Engineer: The target is an AlpA family transcriptional regulator, or possibly one domain of it: MTDNTPRLIGRKDAAAYCGIAESTFSLWVATYKMPPCISGTRKWDRRAIDAKLDEISGLTPADQEDPYDKWMREHPDR

The starting binder is a 119-residue nanobody: EVQLVESGGGLVQPGGSLTLSCAASGSSSTMEPMAWYRQAPGKKRELVAGIAIDGNAIYMDSVKGRFTISRDNAKNSVYLQMNSLRAEDTAVYYCAAVDYEYYYLFKYWGQGTLVTVSS

Co-folded model of the target and the binder:
């Protein structure tokens, strides 16, 4: 693993990552539109933010497939 | 020590309008996100609308287009304009506020104001 980008980020960086104001990010966390911070910290896991955005955007609904699984289904004899 | 005081509740006919107000006191800094929740008898408390300090707002689906949340940061106040009211909107309405230091949770709650929609 050569990526040195932090996975756990503070409120300022989390809001910037989402392209929204810090106060909007706080509203979204408080209303469960964003994940809660890591317990006992004021840090957010970027993967959790991505998962929540994917859910909101309809990219990974409960019945939507992983792209690899979709390819395997469409090419069953390969 | 933030205190929230709601007002504006009352009895109104279906299709009518009400404006709820919530004033925050005891805060030395700008209000954090604020929201209106409601609780009907026998039901769980539910989010109605929320608003960030910059005015960005969210709404539950059943009130979109009928309710408008707004805030006046100079007065530390938040408002809920309720139009086209229905019997299902009958509930005690609570103002809530998040203190940034309280881990981004709604920490402060008012005592509530009753809205009754009845013919």
């Amino acid at each position: 693993m050569t990526d040195n980008t932090p996975r756990l980020i503070g409120r300022k960086d989390a809001a910037a990552y989402c392209g929204i104001a810090e106060s909007t990010f706080s509203l979204w966390v408080a209303t469960y539109k964003m994940p809660p911070c890591i317990s006992g910290t004021r840090k957010w896991d970027r993967r959790a933010i991505d998962a929540k955005l994917d859910e909101i955007s309809g990219l990974t609904p409960a019945d939507q497939e992983d792209p690899y699984d979709k390819w395997m289904r469409e090419h069953p004899d390969r | 020590e933030v205190q929230l005081v709601e007002s504006g509740g009352g009895l109104v006919q279906p299709g009518g309008s009400l404006t709820l107000s919530c004033a925050a006191s005891g805060s030395s800094s700008t209000m954090e996100p604020m929201a209106w929740y409601r609780q009907a008898p026998g039901k769980k408390r539910e989010l109605v609308a929320g608003i960030a300090i910059d005015g960005n707002a969210i709404y539950m689906d059943s009130v979109k287009g009928r309710f408008t949340i707004s805030r006046d940061n100079a007065k530390n106040s938040v408002y809920l304009q309720m139009n086209s009211l229905r019997a299902e909107d009958t509930a005690v309405y609570y103002c809530a506020a998040v203190d940034y230091e309280y881990y981004y949770l709604f920490k402060y709650w008012g005592q509530g104001t009753l809205v009754t929609v009845s013919s």

Where do they meet?

Analyst: Mainly along a target helix spanning S23 to T31. With sequential rather than antibody numbering, binder P33 in CDR1 rests on target S26 and L27, and CDR2 covers target S23, T24, L27, T31 and K33. Framework L47 also meets target T31, while CDR3 reaches target R11, A30, T31 and W44. All structures and binding effects here are computed predictions, not measurements.

Engineer: Binder T30 has no stable contact, P33 sits on target S26 and L27, and binder E101 grazes target R42. Are T30I, P33A and E101D together neutral for binding?

Analyst: Yes, neutral in the prediction, so the start remains the current lead. Binder A33 keeps only target L27, and binder D101 forms a salt bridge with target R42. The isoleucine makes no lasting contact. Gains and losses may cancel.

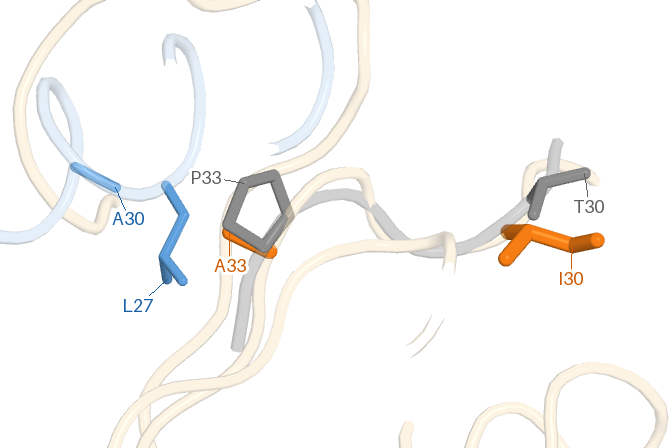
P33A and T30I beside target L27 and A30, with old side chains gray, new ones orange and target residues blue. Dashes in these pictures mark polar contacts in a single prediction; the discussion ignores those that don't recur across predictions.

Engineer: Binder Y100 brushes target R11 and R42, and binder Y104 lies against target R11 and W44. Is it true that Y100F with Y104L would leave binding unaffected?

Analyst: Yes, predicted binding is essentially unaffected, and neither edit is kept. The phenylalanine skims target R42. The leucine contacts target R11, S26, V29 and W44, with a backbone hydrogen bond to A30, so an aromatic ring seems dispensable there.

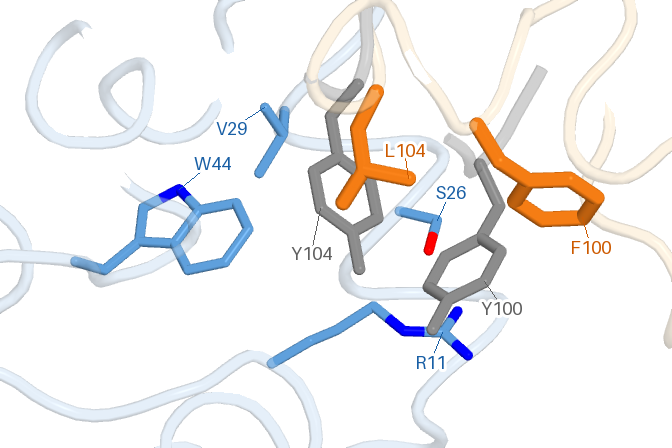
Y104L and Y100F with target R11, S26, V29 and W44.

Engineer: Near binder Y104, F106 rests on target A30 and T31. If Y104R and F106L were made, would binding suffer?

Analyst: Yes, it is predicted to suffer, and no reliable pose emerges. Arginine might be repelled by target R11, or leucine might cover the helix less well, but the two effects can't be separated.

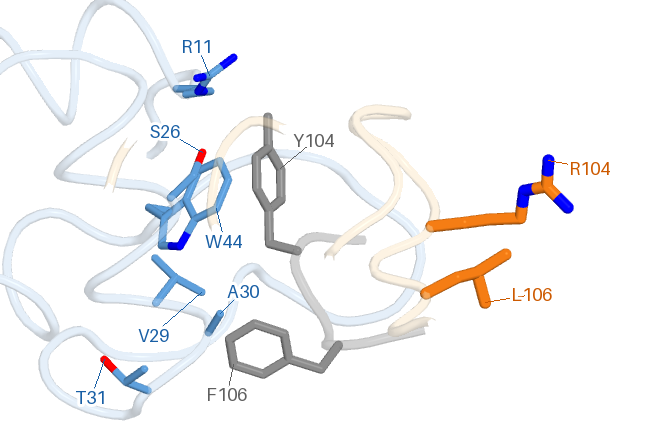
Y104R and F106L overlaid on the earlier pose, with target R11, A30, T31 and W44.

Engineer: Binder I53 contacts target S23, and binder I58 contacts target T31 and K33. Suppose I53Y and I58T were introduced, with P33Q against the helix. What would happen?

Analyst: Predicted binding weakens sharply, with no dependable placement. Larger side chains may crowd the helix, while threonine offers less nonpolar surface than isoleucine.

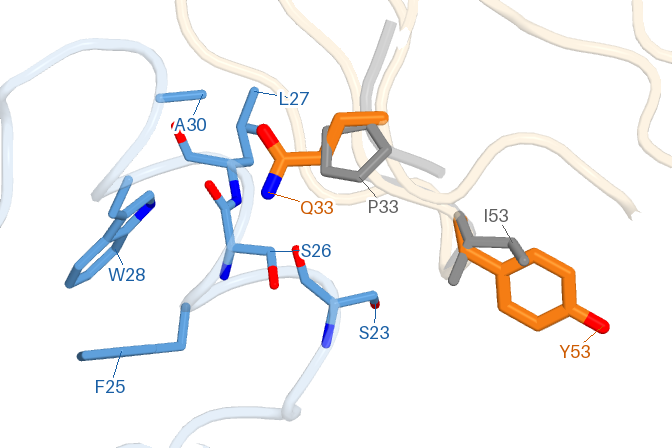
P33Q and I53Y overlaid on the earlier pose, near target S23, S26, L27 and A30.

Engineer: Back to the proline on target S26 and L27 and the glutamate near target R42. Is P33Y with E101D neutral?

Analyst: No, it's predicted to be very detrimental, and the pose is uncertain. E101D is tolerated in the variant with P33A, which suggests the tyrosine is too bulky for this spot.

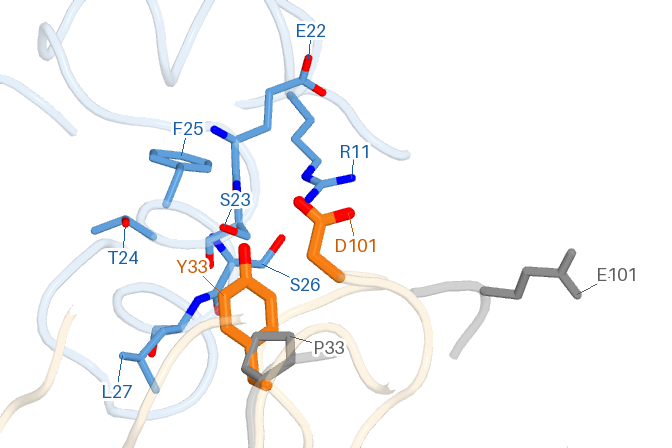
P33Y and E101D overlaid on the earlier pose, near target R11, S23, S26 and L27.

Engineer: Binder Y103 just reaches target T41, while binder P33 and F106 sit on the helix. Is it true that P33T, Y103H and F106V would leave binding unaffected?

Analyst: No, computed binding drops, and there is no trustworthy pose. Altering both helix contacts may loosen the fit, though no single edit can be blamed.

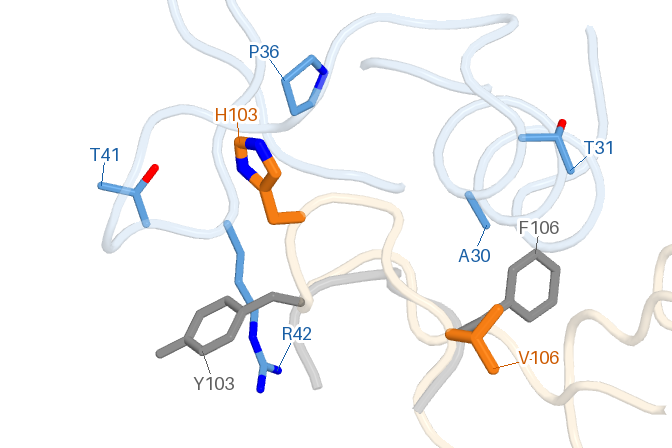
Y103H and F106V overlaid on the earlier pose, with target A30, T31, T41 and R42.

Engineer: Binder I51 grazes target L27, and binder A52 nestles against target S23 and L27. If I51V and A52L were made, would binding suffer?

Analyst: Yes, badly, according to the prediction, which finds no convincing placement. Alanine's methyl group allows a close approach that leucine may obstruct.

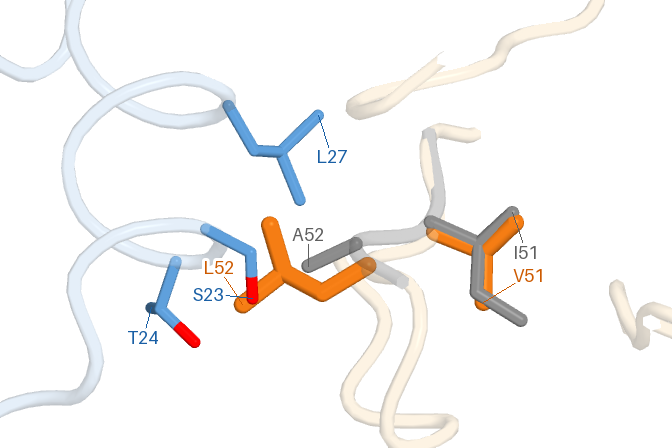
A52L and I51V overlaid on the earlier pose, with target S23, T24 and L27.

Engineer: Binder Y100, E101 and Y103 only skim the patch of target R11, T41 and R42. Suppose Y100D, E101D and Y103R were introduced. What happens?

Analyst: Binding is expected to improve, and this variant becomes the current lead. Both aspartates form salt bridges with target R42. The new arginine lies along target P36, C37 and S39, hydrogen bonding to the C37 backbone. Binder Y104 also gains a hydrogen bond to target R42. Acidic groups plausibly suit this basic patch, but the credit belongs to the set.

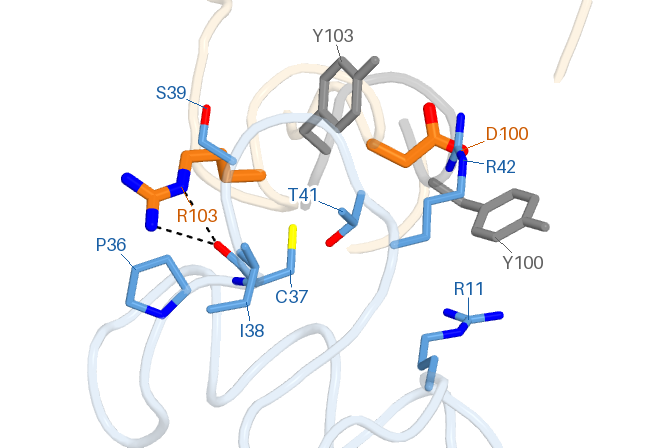
Y103R and Y100D with target R11, P36, C37, S39 and R42.

Engineer: Binder D101 and Y104 now both bond to target R42, and the tyrosine also touches target R11, V29 and W44. Is D101S with Y104P neutral?

Analyst: No, it's detrimental in the prediction. The binder shifts, with the serine at target R11 and S26 and the proline at target P36 and W71. Losing both bonds to target R42 may outweigh the contacts gained elsewhere.

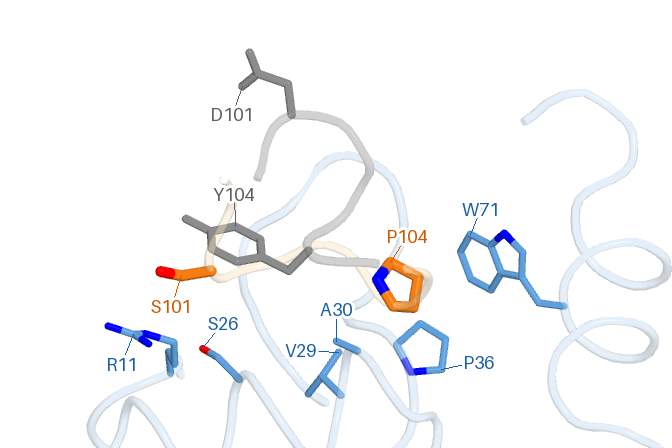
Y104P and D101S with target R11, S26, P36 and W71.

Engineer: Binder V98 makes only glancing contact with target A30. Is it true that V98N would leave binding unaffected?

Analyst: No, predicted binding rises greatly, making this the current lead. The asparagine still hardly meets target A30, so its own contacts don't explain the gain. The pose shifts: binder D101 gains a salt bridge to target R11, and binder I58 regains target K33. Meanwhile binder E32 loses its bridge to target R11, and binder R103 loses its hold on target P36 and C37. The effect may be indirect, through the way CDR3 settles.

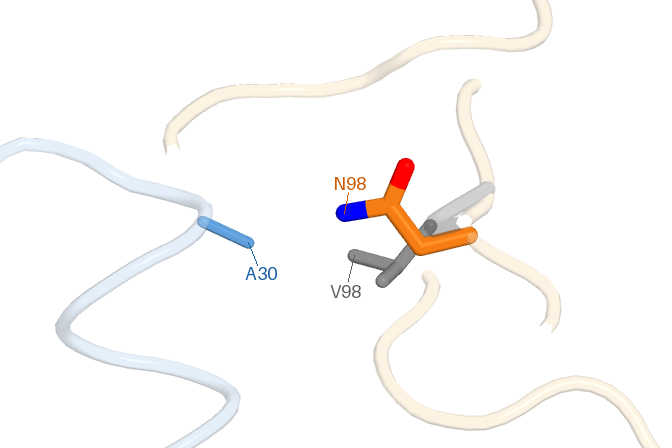
V98N beside target A30.

Engineer: Binder N56 hydrogen bonds to target T24. Binder L105 leans on target Y32, Y68 and W71, with a backbone bond to V29. If N56T and L105G were made, would binding suffer?

Analyst: No, modelled binding actually improves, and both edits join the current lead. The threonine only brushes target T24 and L27, while the glycine's backbone bonds to that of target A30. Contacts alone don't explain this, since packing is lost. Glycine's flexibility may let the loop sit more comfortably, though neither edit is tested alone.

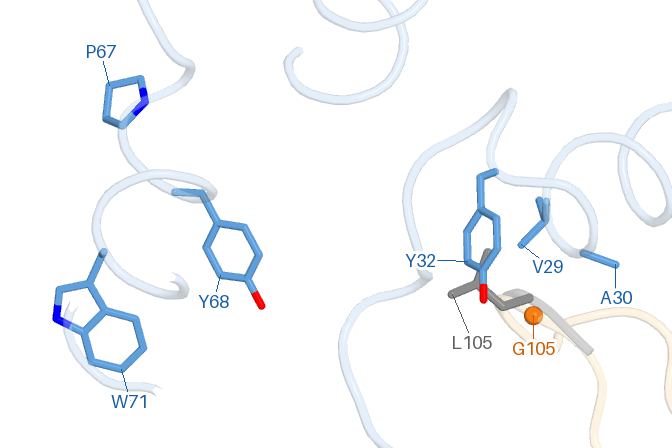
L105G with target V29, A30, Y32, Y68 and W71.

Engineer: Binder P33 now covers target S26, L27 and A30. Binder D101 pairs with target R11 and has a backbone hydrogen bond to target S26. Suppose P33A and D101S were introduced. What then?

Analyst: Predicted binding falls steeply, leaving no reliable pose. Serine cannot form the salt bridge, and alanine offers less surface. Since P33A is tolerated in an earlier variant, the lost charge is a reasonable suspect, although the background differs.

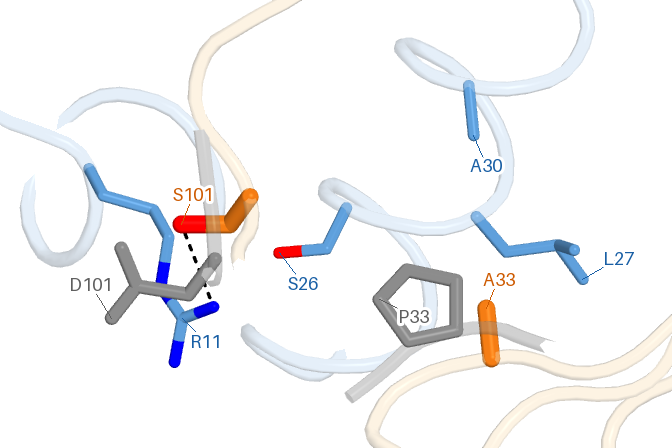
D101S and P33A with target R11, S26, L27 and A30.

Engineer: Binder I58 lies across target L27, T31 and K33. Is I58M a neutral change?

Analyst: Yes, neutral as modelled, and the current lead keeps isoleucine. Methionine touches the same residues, so either nonpolar side chain seems to serve.

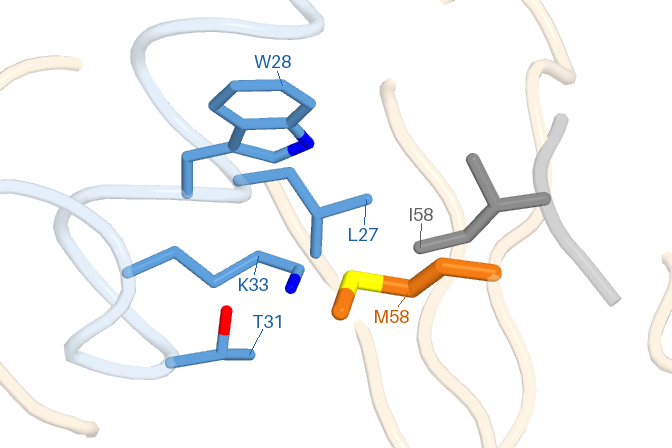
I58M with target L27, W28, T31 and K33.

Engineer: Binder A52 still sits against target S23 and L27. Is it true that A52Y would leave binding unaffected?

Analyst: No, computed binding drops heavily, and the placement becomes uncertain. This lone edit agrees with the variant containing A52L: there is probably little room here.

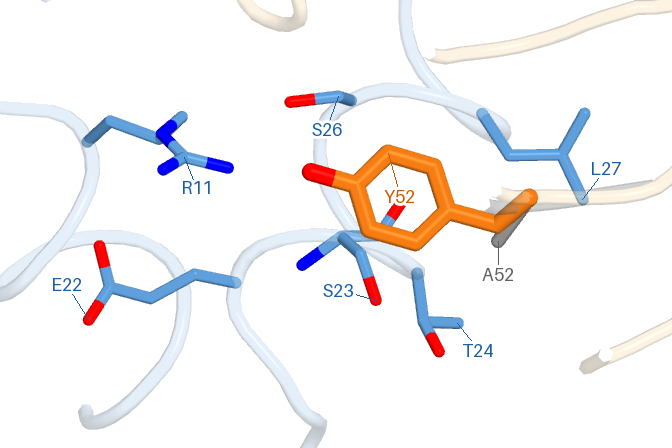
A52Y overlaid on the earlier pose, near target S23, T24, S26 and L27.

Engineer: Binder I51 and I53 lightly touch target L27 and S23, respectively. If I51F and I53D were made, plus D101E at the bridge to target R11, would binding suffer?

Analyst: Yes, a severe loss is predicted, without a credible pose to explain it. Added bulk or charge could disturb CDR2, and the longer acid could misalign the bridge.

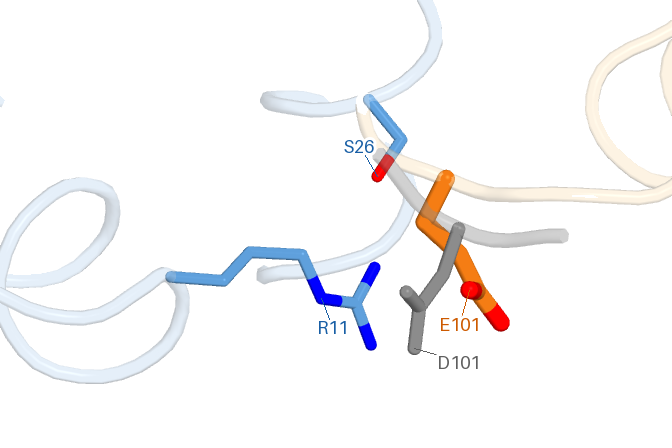
D101E with target R11 and S26.

Engineer: Binder M31 has no persistent contact. Suppose M31I were introduced with P33V on the helix and D101E at that same bridge. What would happen?

Analyst: Binding is expected to weaken greatly. The isoleucine stays uninvolved, and the valine keeps target S26 and L27 but misses A30. The glutamate still touches target R11 but pairs with R42 instead, and binder D54 loses its hydrogen bond to target S23. Keeping the charge is apparently not enough in this combination.

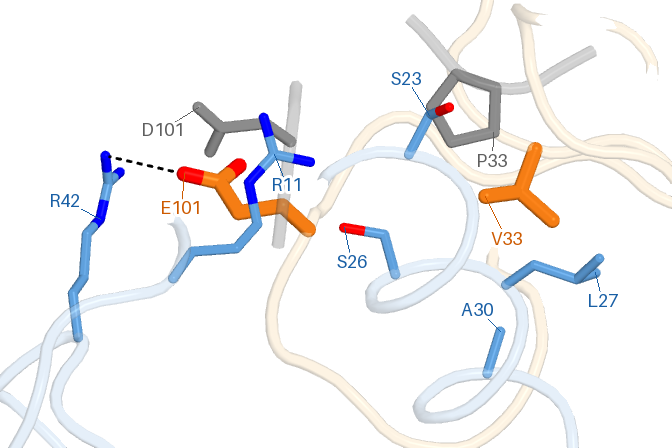
D101E and P33V with target R11, S26, L27, A30 and R42.

Engineer: Binder R103 now only grazes target V29 and A30. Is R103N neutral when combined with P33L on the helix and D101G at target R11?

Analyst: No, the set is predicted to be highly detrimental. The leucine loses target A30, the glycine has no salt bridge, and the asparagine makes only faint contacts. The first two losses seem the likelier causes.

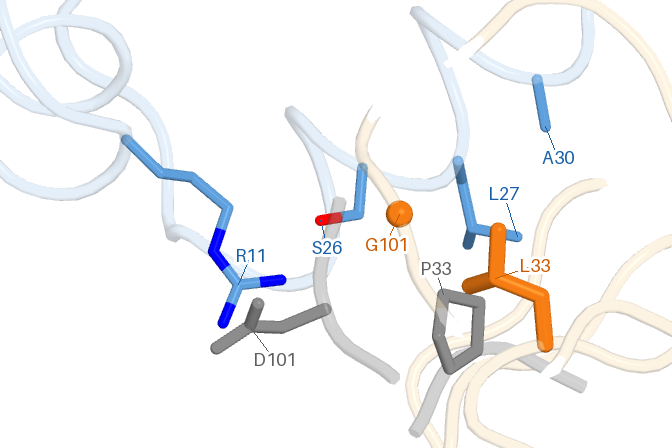
P33L and D101G with target R11, S26, L27 and A30.

Engineer: Binder G105 bonds to the backbone of target A30, and binder F106 covers target A30 and T31. Is it true that G105S with F106I would leave binding unaffected?

Analyst: No, predicted binding drops a long way. The serine bonds to the target V29 backbone, and the isoleucine meets target A30, Y32 and W71. The pose moves, and binder D101 loses target R11 and S26. Reshaping this end of CDR3 may pull the aspartate out of place.

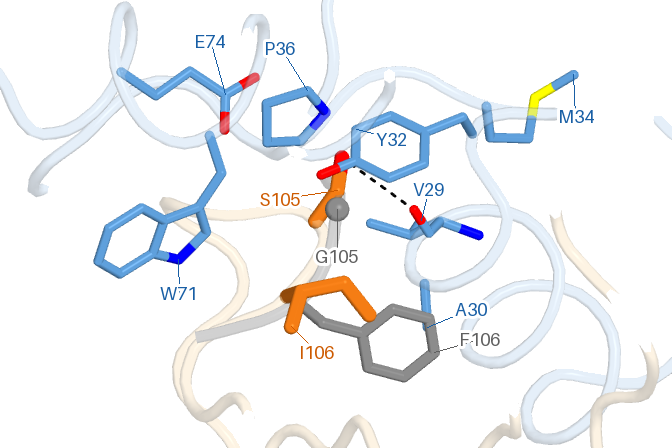
G105S and F106I with target V29, A30, Y32 and W71.

Engineer: Binder Y104 now rests on target V29, Y32, P35 and P36. If Y104D were made, would binding suffer?

Analyst: No, it holds steady in the prediction, and the edit isn't kept. Aspartate retains target Y32 and P36, suggesting that the ring's extra packing adds little.

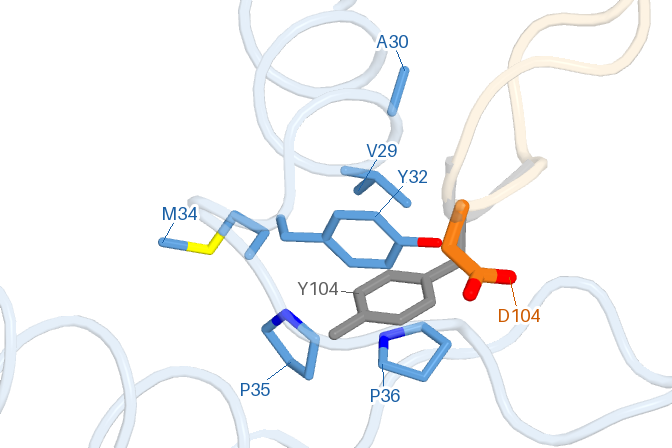
Y104D with target V29, Y32, P35 and P36.

Engineer: Which design comes out best overall?

Analyst: The current lead, carrying N56T, V98N, Y100D, E101D, Y103R and L105G. Its interface is confidently modelled, and its predicted binding is far better than the start's: EVQLVESGGGLVQPGGSLTLSCAASGSSSTMEPMAWYRQAPGKKRELVAGIAIDGTAIYMDSVKGRFTISRDNAKNSVYLQMNSLRAEDTAVYYCAANDDDYRYGFKYWGQGTLVTVSS

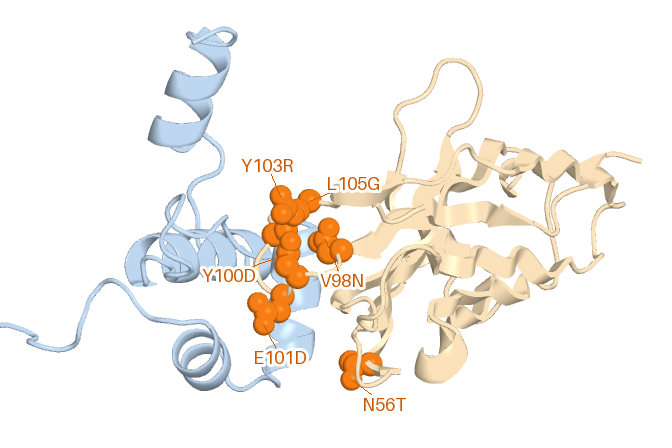
The final complex, with the target pale blue, the binder pale orange and side chains that differ from the start as orange spheres.

Engineer: What does this target want from a binder?

Analyst: The predictions favor a close fit to its helix, with compact binder P33 and A52 against target L27, and binder D54 hydrogen bonding to target S23. Around target T31 they favor nonpolar side chains: binder L47, F106, and isoleucine or methionine at 58.

In CDR3, they favor aspartate at 101 facing target R11, with binder Y102 against target R42 and W44. Binder N98 is the clearest single gain, probably an indirect one, and G105, which arrives with T56, bonds through its backbone to target A30. Binder position 104 is more forgiving, accepting leucine or aspartate in different backgrounds.

The predictions argue against bulk at binder position 52 and probably 33. Replacing binder D101 or F106 also looks risky, though that evidence comes only from combined edits.